Student: The target is a GIY-YIG domain-containing protein from Hyphomicrobium: MGLQGFAPQKNVERIPAVYWPGVSGALHLHWAFSCRELPPFAAGHFNYVFVRSMPDGERTPLFIGETANFIERMQDHEQWRNAICLGMNEVHVNLSADSYWGRRLIESDLLQTHRPPLNRG

The starting nanobody, numbered sequentially, is: EVQLVESGGGLVQPGGSLRLSCTTSTSDFPNSYVGWYRQAPGKQRELVASIRPNGPAFYADSMKGRFTISRDNARNTVFLEMNNLTTEDTAVYYCNAFVIETGGEMEAYWGQGTQVTVSS

Modelled complex:
Amino acid sequence: MGLQGFAPQKNVERIPAVYWPGVSGALHLHWAFSCRELPPFAAGHFNYVFVRSMPDGERTPLFIGETANFIERMQDHEQWRNAICLGMNEVHVNLSADSYWGRRLIESDLLQTHRPPLNRG
Amino acid sequence: EVQLVESGGGLVQPGGSLRLSCTTSTSDFPNSYVGWYRQAPGKQRELVASIRPNGPAFYADSMKGRFTISRDNARNTVFLEMNNLTTEDTAVYYCNAFVIETGGEMEAYWGQGTQVTVSS
Repeated sequence: MGLQGFAPQKNVERIPAVYWPGVSGALHLHWAFSCRELPPFAAGHFNYVFVRSMPDGERTPLFIGETANFIERMQDHEQWRNAICLGMNEVHVNLSADSYWGRRLIESDLLQTHRPPLNRG
Repeated sequence: EVQLVESGGGLVQPGGSLRLSCTTSTSDFPNSYVGWYRQAPGKQRELVASIRPNGPAFYADSMKGRFTISRDNARNTVFLEMNNLTTEDTAVYYCNAFVIETGGEMEAYWGQGTQVTVSS
């Protein structure tokens, strides 16, 4: 009897989908990642939300942004530490836009609905 | 039953080269987001390089010019060519793929890793 009966994860993880509504009425698909582990596309562009997720399923957006390179952005991302202090445990990633202007449209649409605390300077 | 299998690791002297391979059985591989990570003993796992579907490759700054990521969709394989290796490159290297399946769900797959050891 080997250990194969106790290998519950075969290196497969299902990534939760979360839809954030925008002021346009669009539902923007995001993928919810732990803030402790960067996805492989973190060296590239996407839209993102810093999120505090509670055990009861409530999710509070703490910061909404876009980036051409998240790893470079994180080297001096002033709001990362602030989000951690506010209880951030997830980063939601939206991969739908392929251009700067597409990312700015999504960012603006979300910001006009949610008004996260860290987007107020 | 998607599996990622890394290969190509081994022992190499400083200044040497290795090519790592990451092969998968999924038919959705051409639309995958693939990255190579590494983890040295006592250090956090770090992204080395990534490649998007039909899109550009991205590299951590310390790897630029020495490492090249590429993909062969006909063979469901992503490569990491590593040149001019130093002892600082010694680590377990992991392949990771994120695939959006038919039906709209994203699944992440990790390989078990392949050891790269750079030593004289």

Tutor: Every structure and outcome here is predicted, and none is measured.

Student: What happens to binding when the binder carries Phe98Trp and Ala108Gln in CDR3?

Tutor: Binding is predicted to deteriorate. Unlike phenylalanine, Trp98 misses target Pro39 and Pro40, while Gln108 trades packing on target Ile15 for a hydrogen bond to Glu13. The binder shifts, perhaps to fit the added bulk. The starting design remains our template, the best so far.

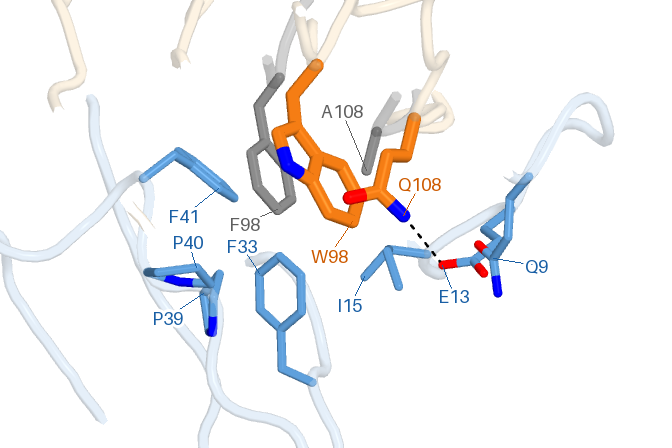
Phe98Trp and Ala108Gln near target Glu13, Ile15 and Pro40, with old side chains gray, new ones orange and target residues blue. Throughout, dashed lines are the polar contacts of just the one model drawn; only those that persist from model to model count as bonds in the text.

Student: Could Asn96Ile, Met106Leu and Tyr109Val give a tighter hold?

Tutor: No, a looser hold is predicted. The original CDR3 residues rest against target Pro40, Ile15, Trp31 and Val12. The mutant cannot be placed reliably, so its contacts offer no explanation.

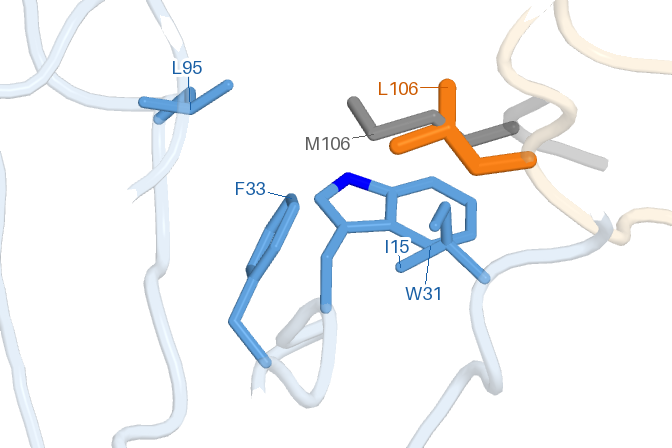
Met106Leu near target Ile15, Trp31 and Phe33.

Student: True or false: Gly35Ala, Glu105Asn and Tyr109Gln strengthen binding.

Tutor: False; modelled binding gets weaker. Asn105 turns a salt bridge with target Arg14 into a hydrogen bond, and Gln109 only grazes target Val12, where tyrosine packed. Ala35 in CDR1 makes no lasting contact, and the binder shifts.

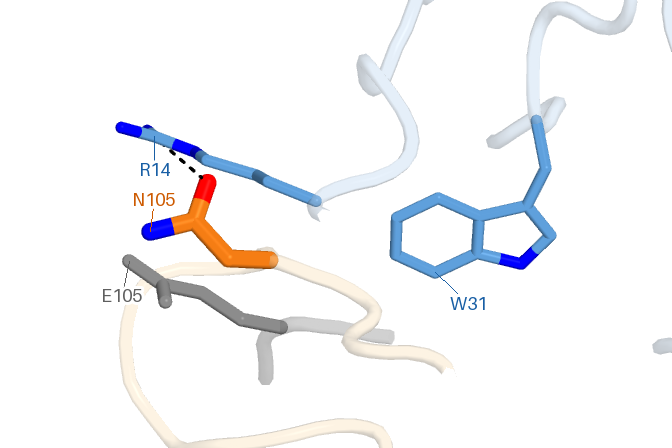
Glu105Asn beside target Arg14 and Trp31.

Student: What happens with Gly104Pro in CDR3?

Tutor: Predicted binding deteriorates. Both residues merely brush target Trp31, but binder Ala108 loses its packing on target Ile15. Proline may restrict a loop shape that glycine permits.

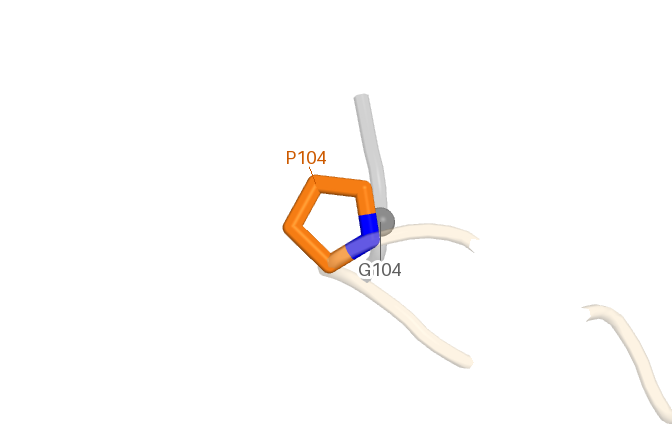
Gly104Pro, with no target residue close enough to draw.

Student: Could Tyr109Asn alone tighten the hold?

Tutor: No, the computed hold is looser, and the binding arrangement becomes uncertain. Tyrosine's ring lies against target Val12, a nonpolar contact that a short polar amide probably cannot replace.

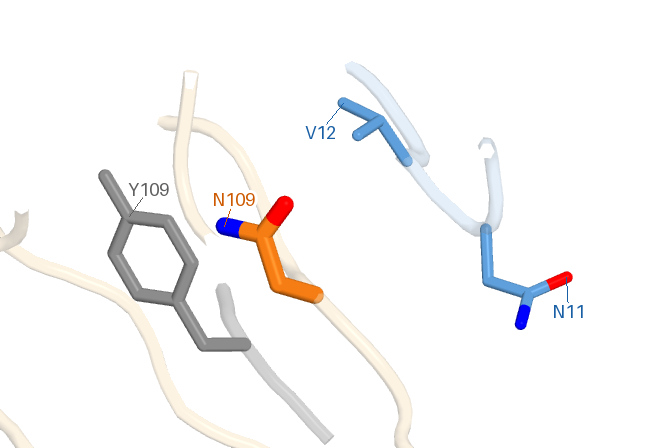
Tyr109Asn beside target Asn11 and Val12.

Student: True or false: Phe98Leu with Glu105Gln strengthens binding.

Tutor: True, predicted binding improves, and this becomes the template. Leu98 gives up target Ile15 and Pro39 but stays against Phe33, Pro40 and Phe41, a patch suited to hydrophobic side chains. Gln105 loses the salt bridge to target Arg14, still packs there, and hydrogen-bonds to the Ile15 backbone. The binder also shifts, and neither edit can take sole credit.

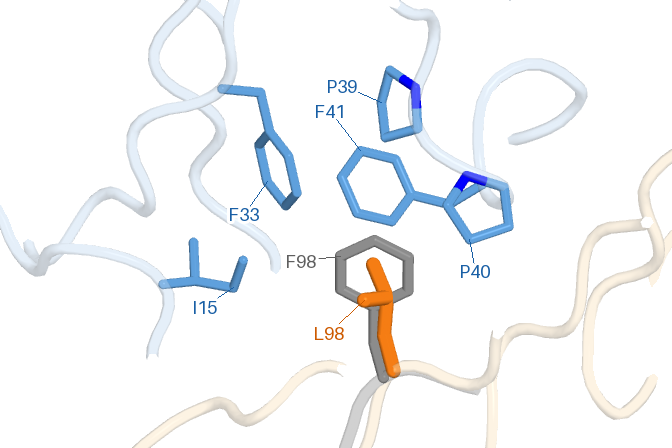
Phe98Leu among target Phe33, Pro40 and Phe41.

Student: What happens when the binder carries Phe58Asp in CDR2?

Tutor: Binding is expected to stay level, so the template stands. Phenylalanine touches target Leu38, Ala43 and Ile71, whereas aspartate keeps only Ala43. New packing by binder Leu47 and Trp110 may compensate.

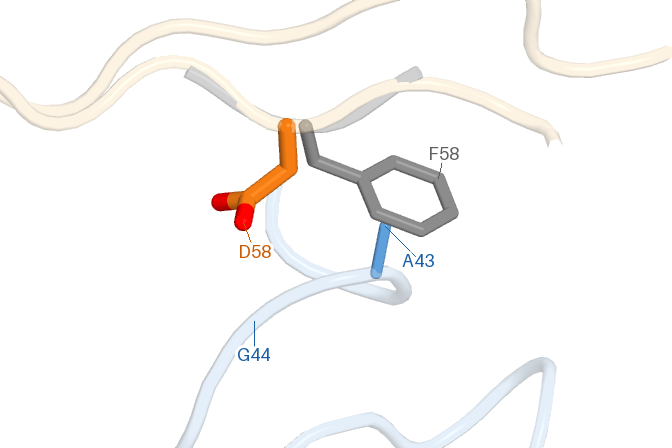
Phe58Asp near target Ala43 and Gly44, with the old binder laid onto the new pose.

Student: Could Tyr33Leu in CDR1 and Ser50Asn in CDR2 give a tighter hold?

Tutor: No, the predicted hold loosens. Tyr33 spans target Pro40, Phe41 and Leu95, but leucine reaches only Phe41. Asn50 loses serine's hydrogen bond to the target Pro40 backbone, and the binder moves. Either loss could matter.

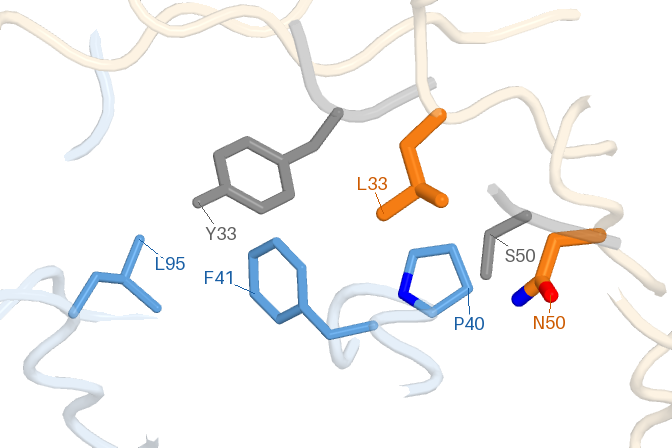
Tyr33Leu and Ser50Asn near target Pro40, Phe41 and Leu95.

Student: True or false: Tyr33Ala, Gly104Val and Met106Leu strengthen binding.

Tutor: False; computed binding gets much weaker. Ala33 retains only target Phe41, and Leu106 keeps target Ile15 and Trp31 but loses Phe33. Binder Gln105 also loses its bond to the target Ile15 backbone. Val104 gains packing on target Leu29, apparently too little to compensate.

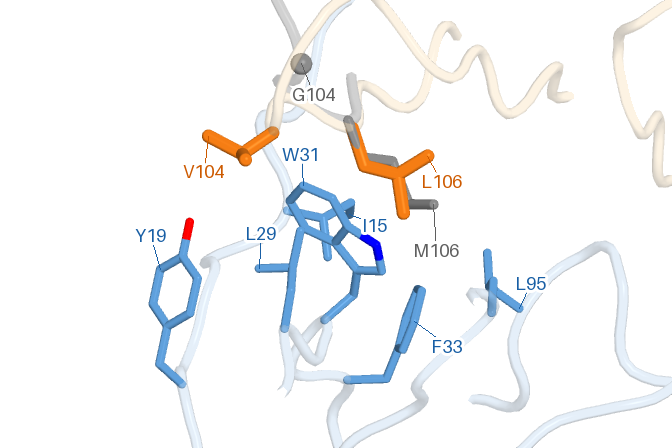
Met106Leu and Gly104Val near target Ile15, Leu29 and Trp31.

Student: What happens with Tyr33Phe, Arg52His and Leu98Trp?

Tutor: Predicted binding stays level, and the template is kept. The binder's new Phe33 holds target Pro40 and Phe41 but not Leu95. His52 loses arginine's hydrogen bond to the target His45 backbone, while Trp98 gains target Ile15 and Pro39 and drops target Phe33. Gains and losses may cancel.

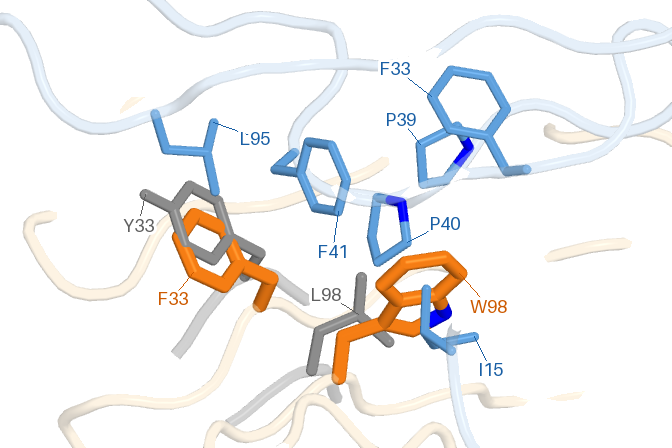
Leu98Trp and Tyr33Phe near target Ile15, Pro40 and Phe41.

Student: Could Ala108Ser tighten the hold?

Tutor: Yes, a tighter hold is predicted, making this the template. Serine keeps the backbone hydrogen bond with target Glu13 and the contact with Ile15, and adds packing on Glu13. A small polar group may suit that charged neighbour, although some packing elsewhere is lost.

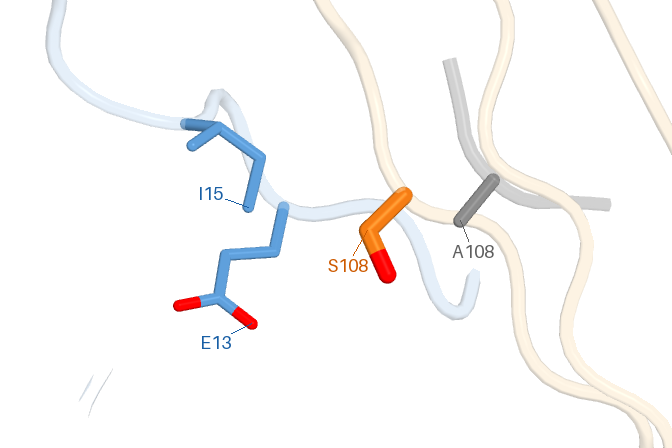
Ala108Ser beside target Glu13 and Ile15.

Student: True or false: Pro56Arg in CDR2 strengthens binding.

Tutor: False; modelled binding weakens. Proline has no stable target contact here, and arginine only skims target His45, so contacts don't explain it. Proline may help shape the loop.

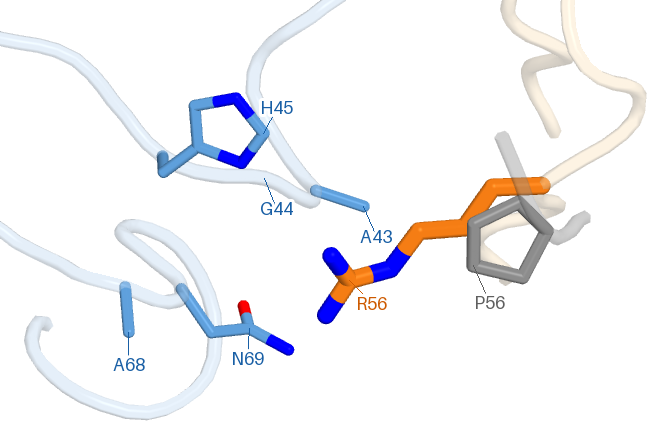
Pro56Arg near target Ala43, Gly44 and His45.

Student: What happens when the binder carries Arg52Ile, Phe58Asp and Ser108Gly?

Tutor: Binding is predicted to improve, and all three enter the template. Ile52 gives up arginine's bond to the target His45 backbone and packs on Phe41 and Ala42, plausible partners for a nonpolar side chain. Position 58 moves from target Ala43 and Ile71 to Ala42 and Phe70. Gly108 loses serine's packing but keeps the backbone bond with target Glu13. Phe58Asp alone made little difference on an earlier template, so the source of the gain is unresolved.

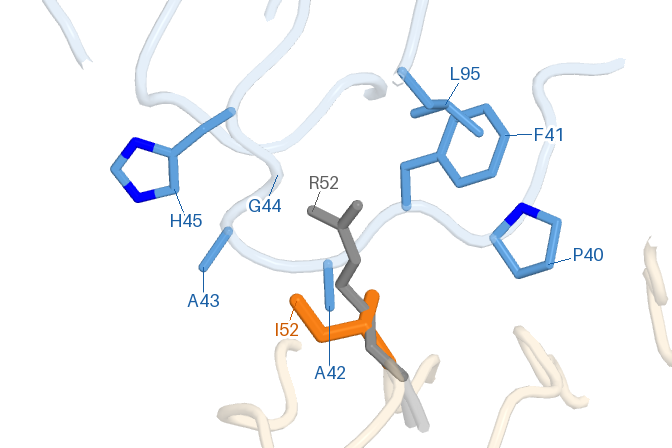
Arg52Ile near target Phe41, Ala42 and His45.

Student: Could Tyr33Ala, Met106Leu and Gly108Ser give a tighter hold?

Tutor: No, a far looser hold is predicted, with no dependable placement of the binder. In the template, Tyr33 covers target Phe41 and Leu95, and Met106 covers target Ile15 and Trp31. Disturbing both hydrophobic patches may be too costly.

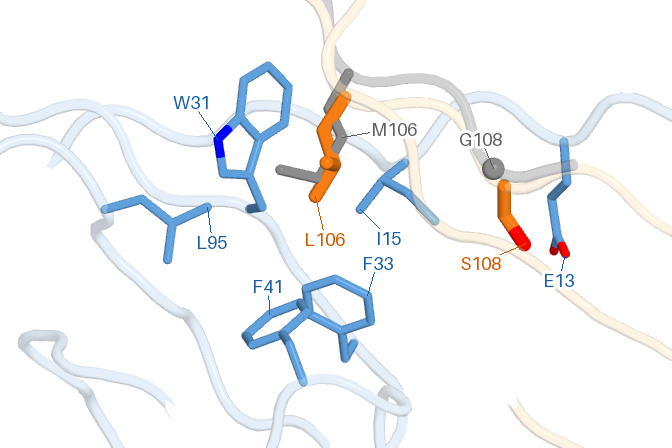
Met106Leu and Gly108Ser near target Glu13, Ile15 and Trp31.

Student: True or false: just Tyr33Ala and Met106Leu strengthen binding.

Tutor: False; predicted binding is again much weaker and the arrangement uncertain. The pair does this even with Gly108 intact, though their separate shares remain unknown.

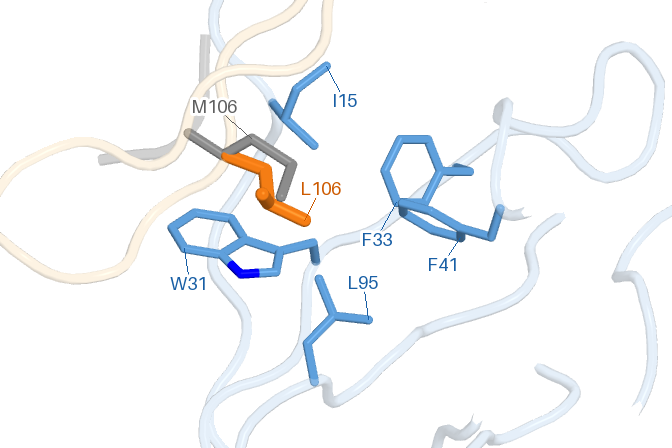
Met106Leu near target Ile15 and Trp31, with the mutant laid onto the earlier design's pose.

Student: What happens with Pro56Arg, Gly104Pro and Gln105Glu?

Tutor: Computed binding deteriorates sharply. Arg56 exchanges proline's packing on target Ala43 for packing and a hydrogen bond at His45. Glu105 restores the salt bridge with target Arg14 but loses Trp31 and the bond to the Ile15 backbone. Pro104 makes only glancing contact. Pro56Arg and Gly104Pro each hurt alone earlier, so altered loop shapes may outweigh the new polar bonds.

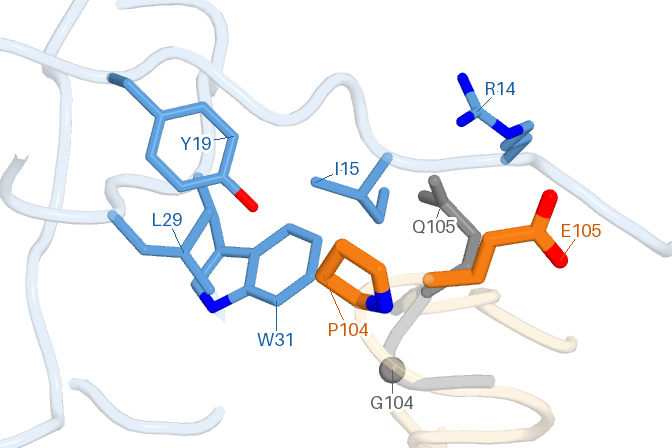
Gln105Glu and Gly104Pro near target Arg14, Ile15 and Trp31.

Student: Which design comes out best overall?

Tutor: The one differing from the start by Arg52Ile, Phe58Asp, Phe98Leu, Glu105Gln and Ala108Gly. It is predicted to bind far better, with a confidently modelled interface.

Its sequence is: EVQLVESGGGLVQPGGSLRLSCTTSTSDFPNSYVGWYRQAPGKQRELVASIIPNGPADYADSMKGRFTISRDNARNTVFLEMNNLTTEDTAVYYCNALVIETGGQMEGYWGQGTQVTVSS

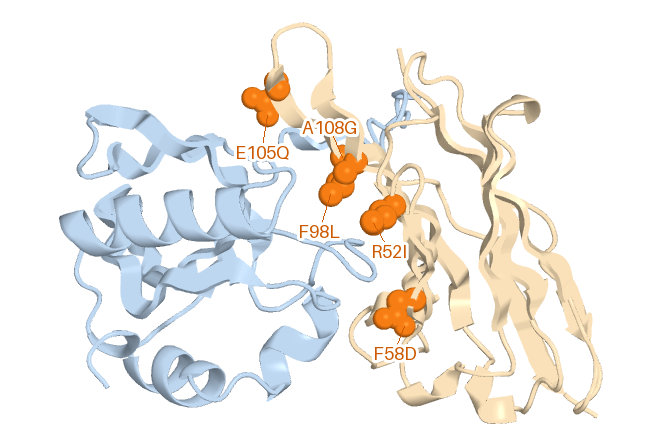
The whole final complex, with the target pale blue, the binder pale orange and side chains that differ from the start as orange spheres.

Student: What does this target want from a binder?

Tutor: The predictions favor a CDR3 and adjoining framework that pair backbone to backbone with the target: binder positions 106, 108 and 110 with target Ile15, Glu13 and Asn11. Along that stretch they favor methionine at 106 against target Ile15 and Trp31, a small serine or glycine at 108, and tyrosine at 109 over target Val12. Glutamine at 105 reaches both target Arg14 and the Ile15 backbone, so a salt bridge there seems dispensable.

They also favor hydrophobic cover around target Pro40 and Phe41, from an aromatic ring at binder position 33, leucine at 98 and isoleucine at 52, although these positions were only edited alongside others. Position 58 tolerates aspartate. In the framework, Arg45 and Asp61 form salt bridges with target Glu37 and Arg73.

The predictions argue against proline at binder position 104, arginine at 56, asparagine at 109 and, especially, alanine at 33 combined with leucine at 106.